The target is a component of a sodium-type flagellar motor from Thermodesulfobacteriota. Its binding site is a mostly helical surface, where aromatic and aliphatic side chains lie among a few acidic ones.

Target sequence: MLNYLDKNDWETGLNYLFKSAEGGYELAYGDIGTILFLYKEDISSAEEWFEKAEDADCFLAPSAYYYGLLLGNEKGDTVKSLKYFRKSAEEGFELAYGELGFLLYLEKIDIDEAEEWFEKADAADCLEAPHAYEYGNLLIKERGDIEKGNFYLKKAENDGY

Starting binder, a 74-residue miniprotein: NLISQVEYLKGFISLIRSVPNKRQLIGIGFAQVDRLMKAVEDDEDDDDLDEEEIEELKEELEEAKEELEELEEE

Backbone model:
């Protein structure tokens, strides 16, 4: 349940991140953007901090993933979202695998590559229900693999999709 | 510098303790440990820090890693 001390730790930690960014620690930019996106739901501020990280070309793989989520979910910028999911996935952040496969297939950019990323996501146990649904569709519609495709459609259905 | 970057990581881990759904930030913590450990190893050739300071930073990074692993197991 809500911990009373969490509010004090929030203020201390967040202030430290801002001080580090003010001092020129550019990796703090993406961390600040991530925290604002996830915990303050302040999309405008998060975007500004992610843009600072972009200008500095200074992202950790997880921060790139969250910027990809913001770009796709909040801004509708699929092209840029794909760029950042790819940056994150190629650096090994497993949560980005399914998102990258999802966009590559949904936008019909590269079906073969989408399949590879879906397989990596599944192998990492990071294939979320929407990803499994589209992977199932890919297998049925693009590969004719009805049995495997239905397995992933069922997996998505079992997770409430 | 590396000393202040390790101090930043310690502050970030403290922030992780204060948030709900901390698993989303733990991955960032591990990425920072990996990057800083690599940077400390690379700095050994530059002589910016003496051997005692480098060993201390490596110990602090290992402790940070252990903290993140404990948080992950919650």
């Amino acid at each position: 349940m809500l911990n009373y001390l969490d509010k004090n730790d929030w203020e201390t930690g967040l202030n430290y991140l801002f001080k580090s960014a003010e001092g020129g620690y550019e990796l703090a930019y993406g961390d600040i953007g991530t925290i604002l996106f996830l915990y303050k739901e302040d999309i405008s501020s998060a975007e500004e901090w992610f843009e600072k990280a972009e200008d500095a070309d200074c992202f950790l793989a997880p921060s790139a993933y969250y910027y990809g989520l913001l770009l796709g979910n909040e801004k509708g910028d699929t092209v840029k979202s794909l760029k950042y999911f790819r940056k994150s996935a190629e650096e090994g952040f497993e949560l980005a695998y399914g998102e990258l496969g999802f966009l590559l297939y949904l936008e019909k950019i590269d079906i073969d590559e989408a399949e590879e990323w879906f397989e990596k996501a599944d192998a990492a146990d990071c294939l979320e229900a929407p990803h499994a649904y589209e992977y199932g569709n890919l297998l049925i519609k693009e590969r004719g693999d009805i049995e495997k495709g239905n397995f992933y459609l069922k997996k998505a259905e079992n997770d409430g999709y | 510098n590396l000393i202040s970057q390790v101090e930043y990581l310690k502050g970030f881990i403290s922030l992780i303790r204060s948030v709900p759904n901390k698993r989303q930030l733990i991955g960032i913590g591990f990425a920072q440990v990996d990057r800083l450990m690599k940077a400390v190893e690379d700095d050994e050739d530059d002589d910016d820090l003496d051997e005692e300071e480098i060993e201390e930073l490596k110990e602090e990074l290992e402790e940070a890693k252990e903290e993140l692993e404990e948080l992950e197991e919650e």

The binder meets the site with two helices and the loop between them. Every structure and binding outcome here comes from computation, not experiment. Each round makes substitutions in the template, the best design so far, and is compared with it.

## Round 1

Is S4->L/Y8->A/V19->F something I'd regret ordering?

Prediction: Not really; modelled binding is about the same, and the template stays. Binder A8 keeps target Y25 but loses the tyrosine's packing against L17, S20 and A28 and its hydrogen bond to D31. The binder docks differently, with its L4 reaching target S20, G23 and Y25, and its F19 meeting target T34, L38 and Y66. These contacts may offset the loss.

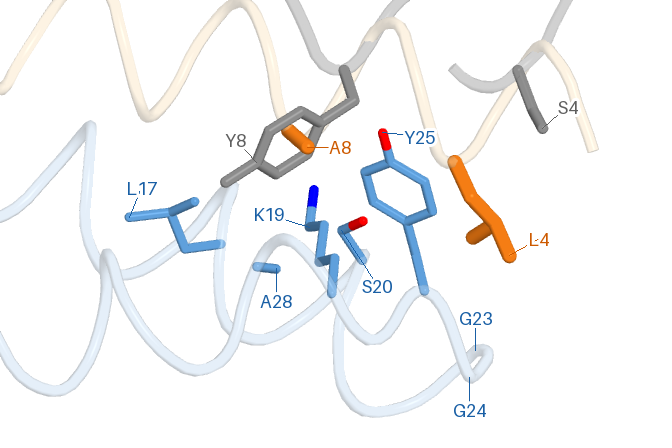
Y8->A and S4->L near target L17, S20 and Y25, with old side chains gray, new ones orange and target residues blue. The close-ups each come from a single predicted structure, whose polar contacts are dashed; the text counts only contacts that most of the models share.

## Round 2

What is the net effect of E7->P/Y8->F/L15->F?

Prediction: A net loss in computed binding. The variant cannot be placed reliably, so there are no new contacts to read. Proline may disrupt the binder's first helix, and F8 lacks the hydroxyl that bonded to target D31.

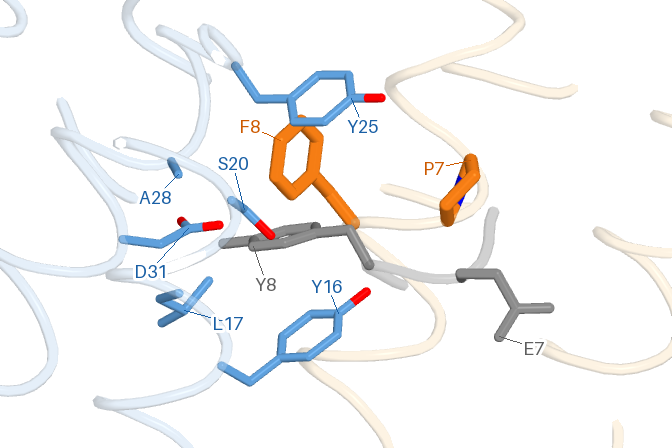
Y8->F and E7->P with target Y16, Y25 and D31.

## Round 3

What's the likely effect of Q5->S/L25->A?

Prediction: Likely a loss in binding. In the template, binder Q5 rests on target Y25, and binder L25 on target I35 and Y39. Shortening both plausibly removes support, though no dependable docked structure emerges to show it.

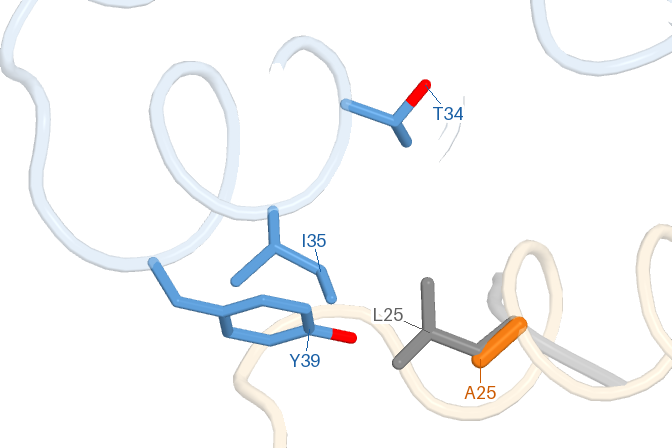
L25->A, laid onto the earlier design's pose, beside target T34, I35 and Y39.

## Round 4

What happens to binding when the binder carries L15->I/Q32->H?

Prediction: Binding is expected to improve greatly, and this becomes the template. Binder I15 keeps the leucine's contacts with target G13, L17 and I35 and adds W10 and L14. Binder H32 trades a hydrogen bond to target Y25 for one to D31, and touches L27 as well as L60. Elsewhere, binder R17 gains a salt bridge to target D9.

Isoleucine's branching may fit the hydrophobic patch better, while histidine offers a hydrogen-bond donor for the acid and a ring for the leucines. Their shares of the gain cannot be separated.

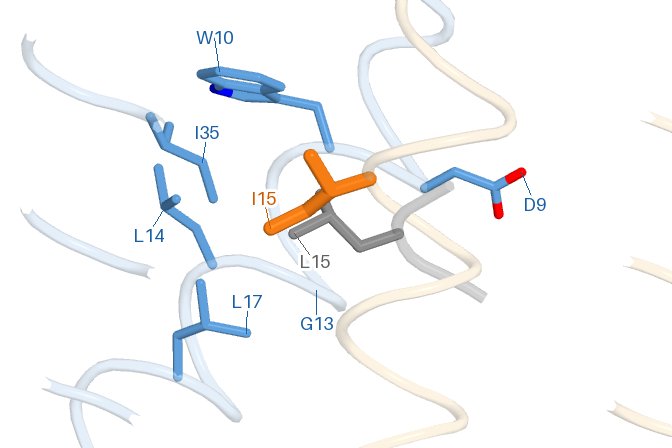
L15->I among target W10, G13, L14, L17 and I35.

## Round 5

Does L25->W bring stronger binding than the template's?

Prediction: No; computed binding roughly matches it, and leucine stays. Binder residue 25 moves from target Y39 to P62 as the pose shifts. Binder Y8 gains packing against target L27 and D31, while binder F12 leaves target L17 and D31. The bulky ring seems to rearrange the interface without improving it.

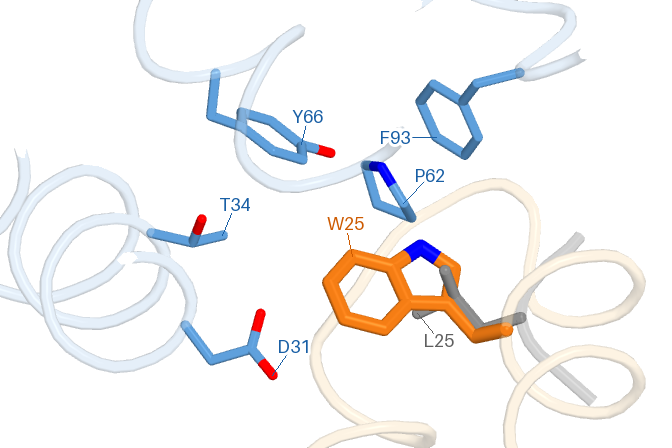
L25->W near target T34, P62 and Y66, with the old binder laid onto the new pose.

## Round 6

Is binding better after F12->N/S18->W, or not?

Prediction: Not. It is modelled as far worse. Binder N12 hydrogen-bonds to target D31 but gives up the phenyl ring's packing against L17 and D31. Binder W18 adds contact with target Y39, and the pose shifts. Losing hydrophobic cover at position 12 is a plausible cause, although the tryptophan's bulk could also contribute.

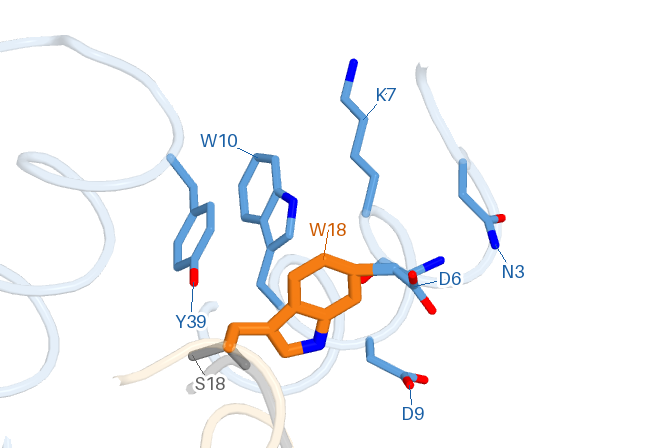
S18->W near target D6, D9, W10 and Y39, with the old binder laid onto the new pose.

## Round 7

Would I regret ordering S14->A/R17->F?

Prediction: Not really; expected binding is essentially unchanged, and neither is kept. Binder residue 14 moves from target D9 to Y4 and L5. Binder F17 loses the salt bridge to target D9 and only grazes L2 and N3. That bridge appears dispensable, or at least easily compensated.

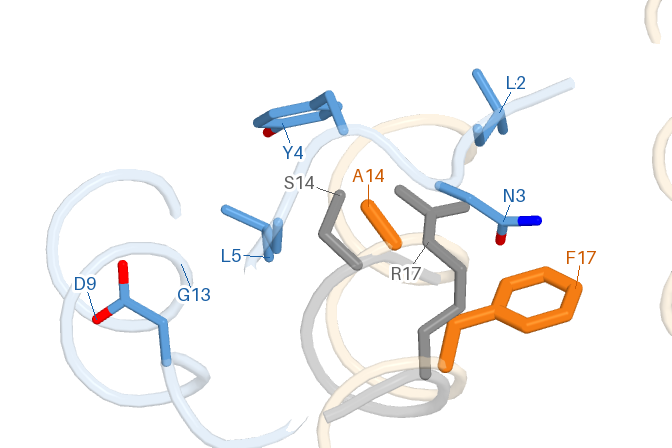
S14->A and R17->F beside target Y4, L5 and D9.

## Round 8

What is the net effect of giving the template S18->A?

Prediction: No net effect on modelled binding, so the template stands. Binder A18 still lies against target D9 and W10, losing only D6. The serine hydroxyl apparently contributes little.

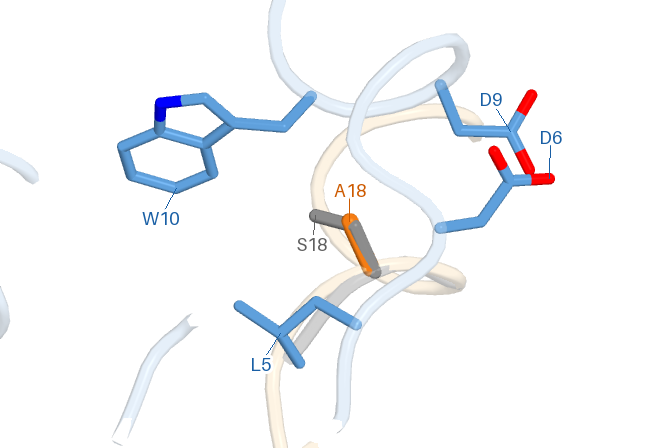
S18->A with target D6, D9 and W10.

## Round 9

What's the likely effect of G11->V?

Prediction: Likely a gain in binding, and V11 joins the template. Binder G11 hardly reaches the target, whereas valine settles against target G13 and Y16. Since target G13 has no side chain, valine probably fills space left open between the helices. The gain comes even though binder R17 loses its salt bridge to target D9.

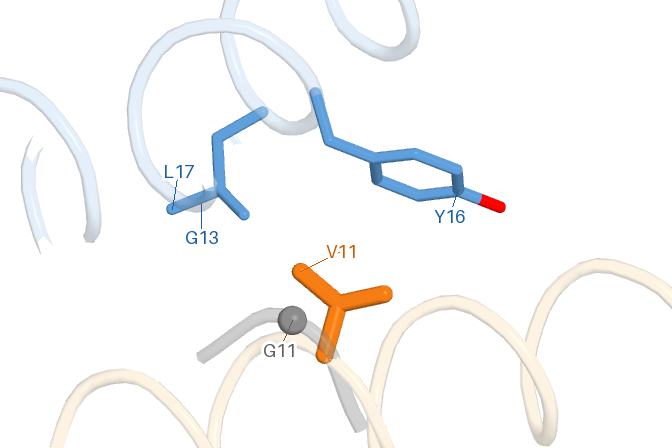
G11->V facing target G13, Y16 and L17.

## Round 10

What happens to binding with S18->G/K22->P/G27->P?

Prediction: Binding probably improves, and all three enter the template. Binder G27 only brushes target P62, but proline nestles against both P62 and F93, a nonpolar pair suited to its ring. Binder P22 just reaches target Y39, and binder G18 retains only a faint touch on target W10. The new packing at position 27 is an appealing explanation, but no variant tests it alone.

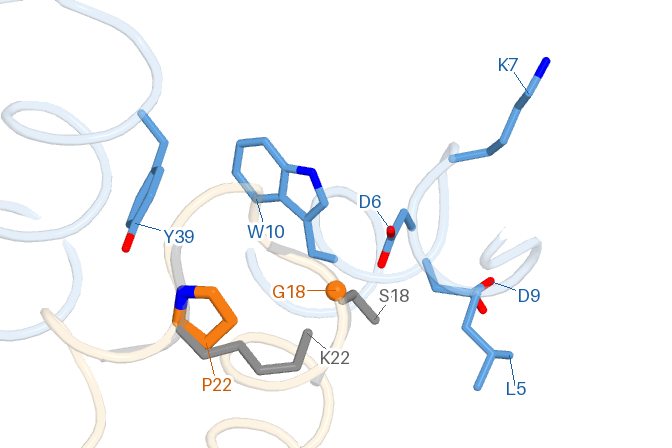
S18->G and K22->P near target D6, W10 and Y39.

## Round 11

Does Q5->E/E7->D/Y8->L strengthen binding?

Prediction: No, computed binding weakens. Binder L8 keeps target S20 and Y25 but loses Y16, L17, A28 and the hydrogen bond to D31. Binder E5 still meets target Y25, and position 7 has little contact to lose. Suspicion therefore falls on leucine, which lacks tyrosine's reach and hydroxyl.

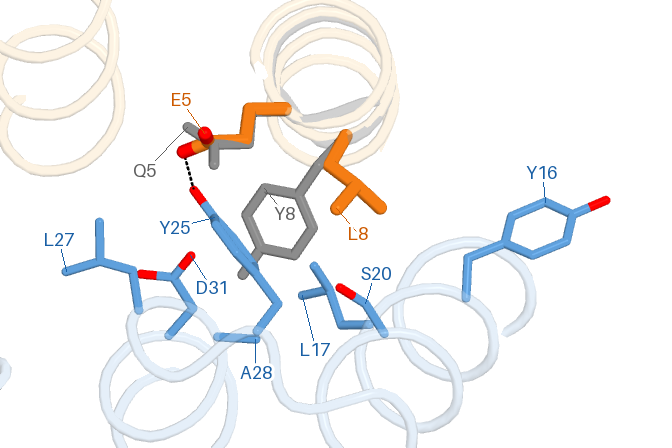
Y8->L and Q5->E with target L17, S20, Y25 and D31.

## Round 12

Is binding better after I15->F/V19->M, or not?

Prediction: Not. It is expected to be worse. Both new side chains keep their predecessors' partners, and binder F15 even adds target L14. Nearby, however, binder Y8, V11 and P20 lose contact with target Y16, G13 and Y39, respectively. The larger residues may hold their neighbours off the surface.

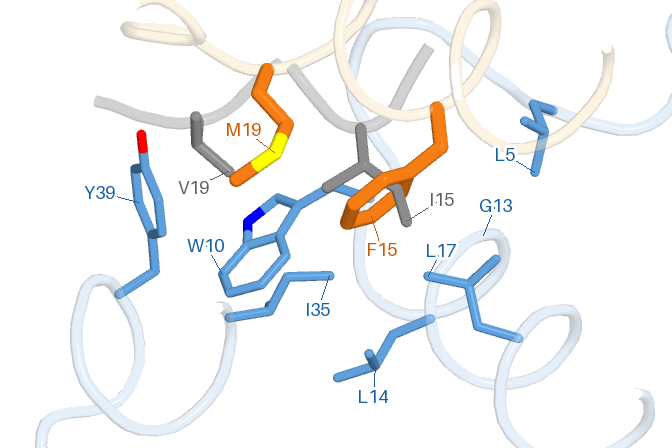
I15->F and V19->M among target W10, L14, I35 and Y39.

## Round 13

Is N21->W/I28->W/R35->L an order I'd regret?

Prediction: Probably; modelled binding gets far worse. No trustworthy arrangement of the complex emerges. In the template, binder I28 fits against target T34 and P62, while binder N21 and R35 hydrogen-bond to target Y39 and Y25, respectively. The tryptophans may be too large, and leucine cannot reproduce arginine's bond.

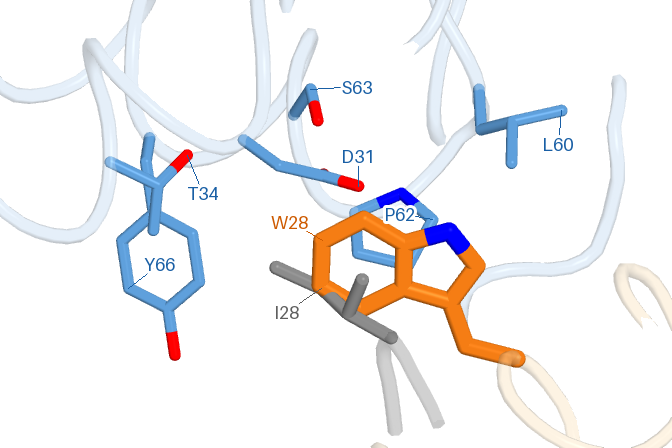
I28->W with target T34, L60, P62 and Y66.

## Round 14

What is the net effect of I15->W/N21->D/R35->I?

Prediction: A net loss in expected binding. Binder W15 keeps its packing and adds target L14 and backbone hydrogen bonding with W10. Binder D21 preserves the backbone bond to target Y39. Binder I35 touches target L27 and L60 but forfeits the hydrogen bond to Y25. The contacts alone do not explain the decline; crowding, the lost bond or a more negative binder facing an acidic target could each matter.

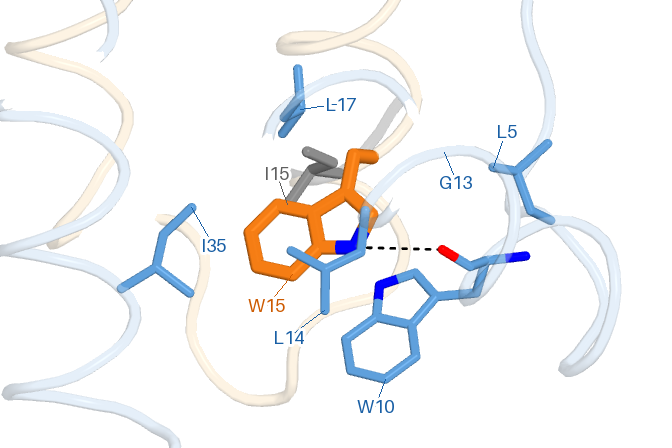
I15->W among target W10, G13, L14, L17 and I35.

## Round 15

What's the likely effect of G18->D/I28->L/R35->K?

Prediction: Likely no real change in binding, and the template stays. Binder L28 keeps target T34 and P62 and adds L60. Binder K35 holds target L27 without bonding to Y25, so that bond seems not to be essential. Binder D18 meets target W10 but sits near the like charge of D9. Small gains and costs may cancel.

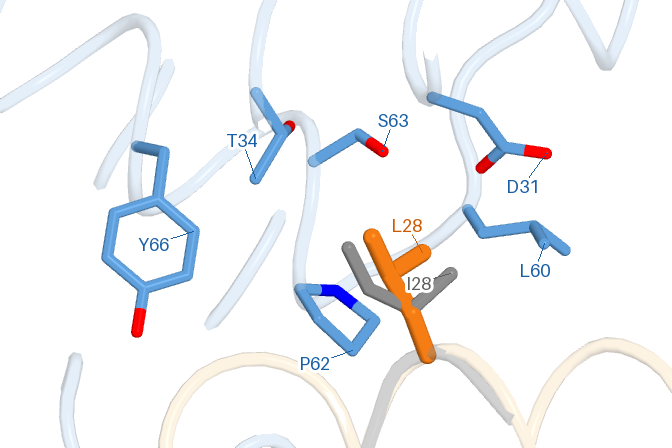
I28->L beside target T34, L60 and P62.

## Round 16

What happens to binding when the binder carries E7->K/V19->E/A31->L?

Prediction: Binding probably deteriorates. Binder K7 leans on target Y16 and binder L31 keeps target L60 and P62, but binder E19 loses target W10. The backbone hydrogen bond between binder Q24 and target Y66 also goes. A charge may be unwelcome against the aromatic patch, or the larger residue 31 may displace the second helix.

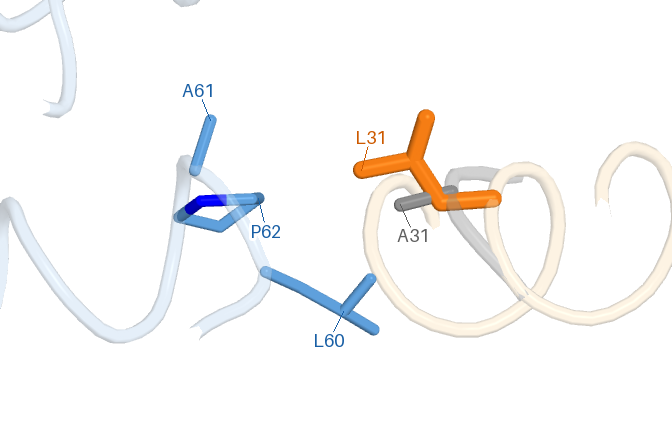
A31->L against target L60, A61 and P62.

## Round 17

Does Q24->R bring about stronger binding?

Prediction: No; modelled binding stays level, and glutamine is retained. Either residue at binder position 24 lies along target L38 and makes a backbone hydrogen bond with Y66. Neither interaction seems to depend on the side chain's tip.

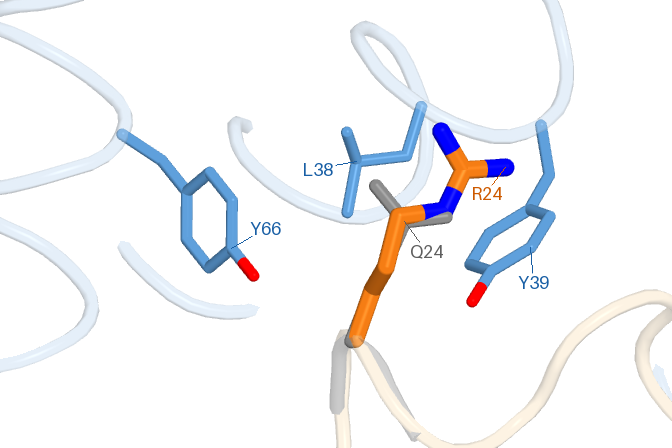
Q24->R near target L38, Y39 and Y66.

## Round 18

Is binding better after Y8->R/V19->Y/Q24->R, or not?

Prediction: Not. Computed binding is far worse, and the binder finds no convincing position. Because Q24->R is neutral alone, the other substitutions are the likelier causes. Arginine replaces a well-packed ring with a flexible charged chain, and tyrosine may overfill the valine's place by target W10 and Y39.

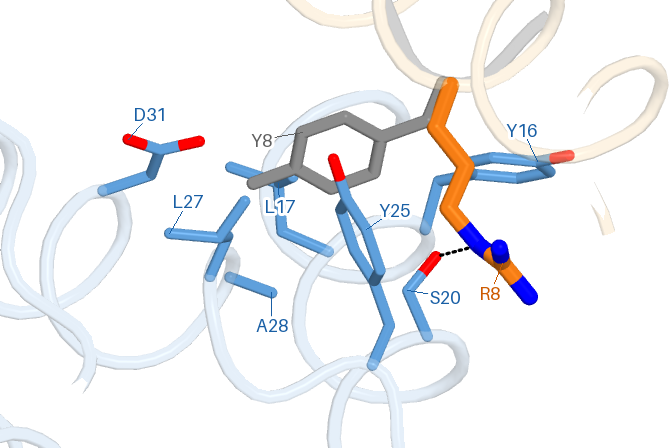
Y8->R with target Y16, L17, Y25 and D31.

## Round 19

Would I regret ordering Y8->W/F12->S/I28->M?

Prediction: Probably; expected binding falls sharply. Binder W8 still packs but no longer hydrogen-bonds to target D31. Binder S12 scarcely reaches target L17, and binder M28 leaves target T34 and P62 for D31. As in round 6, a small polar residue at position 12 accompanies a large loss, though neither round isolates it.

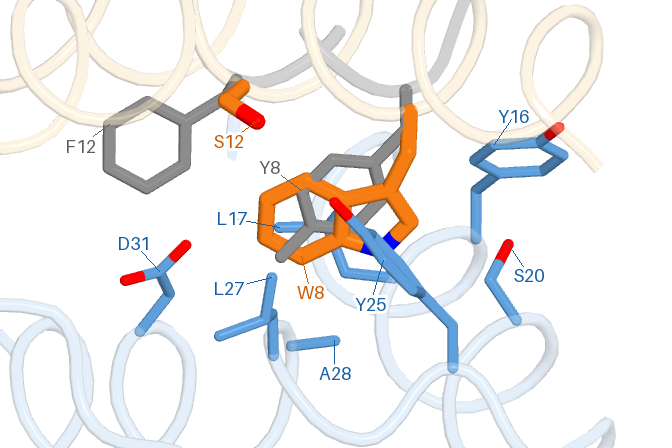
Y8->W and F12->S near target L17, Y25, A28 and D31.

## What the target wants

The best design is the template from round 10, carrying G11->V/L15->I/S18->G/K22->P/G27->P/Q32->H. It is predicted to bind far better than the start, with a confidently modelled interface.

Final sequence: NLISQVEYLKVFISIIRGVPNPRQLIPIGFAHVDRLMKAVEDDEDDDDLDEEEIEELKEELEEAKEELEELEEE

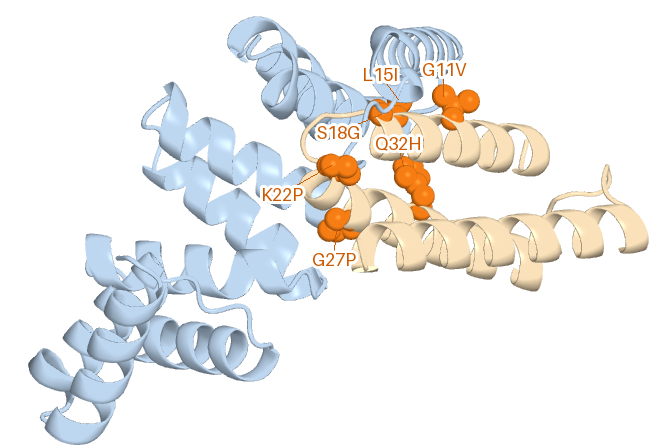
The whole final complex, with the target pale blue, the binder pale orange and side chains that differ from the start as orange spheres.

On the binder's first helix, the predictions favor a closely fitted, largely hydrophobic face. Tyrosine at 8 combines broad packing with a hydrogen bond to target D31, phenylalanine at 12 covers target L17, and isoleucine at 15 fits among target W10, L17 and I35. Valine at 11, opposite target G13, is the only improvement shown by a lone substitution. In the loop, they favor a compact nonpolar residue at 19, against target W10 and Y39.

On the second helix, the favored set is leucine at 25 by target I35 and Y39, then proline at 27, isoleucine or perhaps leucine at 28, and alanine at 31 around target P62. Histidine at 32 gives target D31 another hydrogen-bond partner, and a long basic residue at 35 lies against target L27. Binder positions 14, 17, 18 and 24 look more forgiving.

The predictions disfavor small polar residues at 12, aromatics at 15, a negative charge at 19 and great bulk at 28. They also discourage replacing binder Y8, whose loss is tolerated only in a variant that docks differently. These warnings all come from combined substitutions, so each is an inference about the position concerned.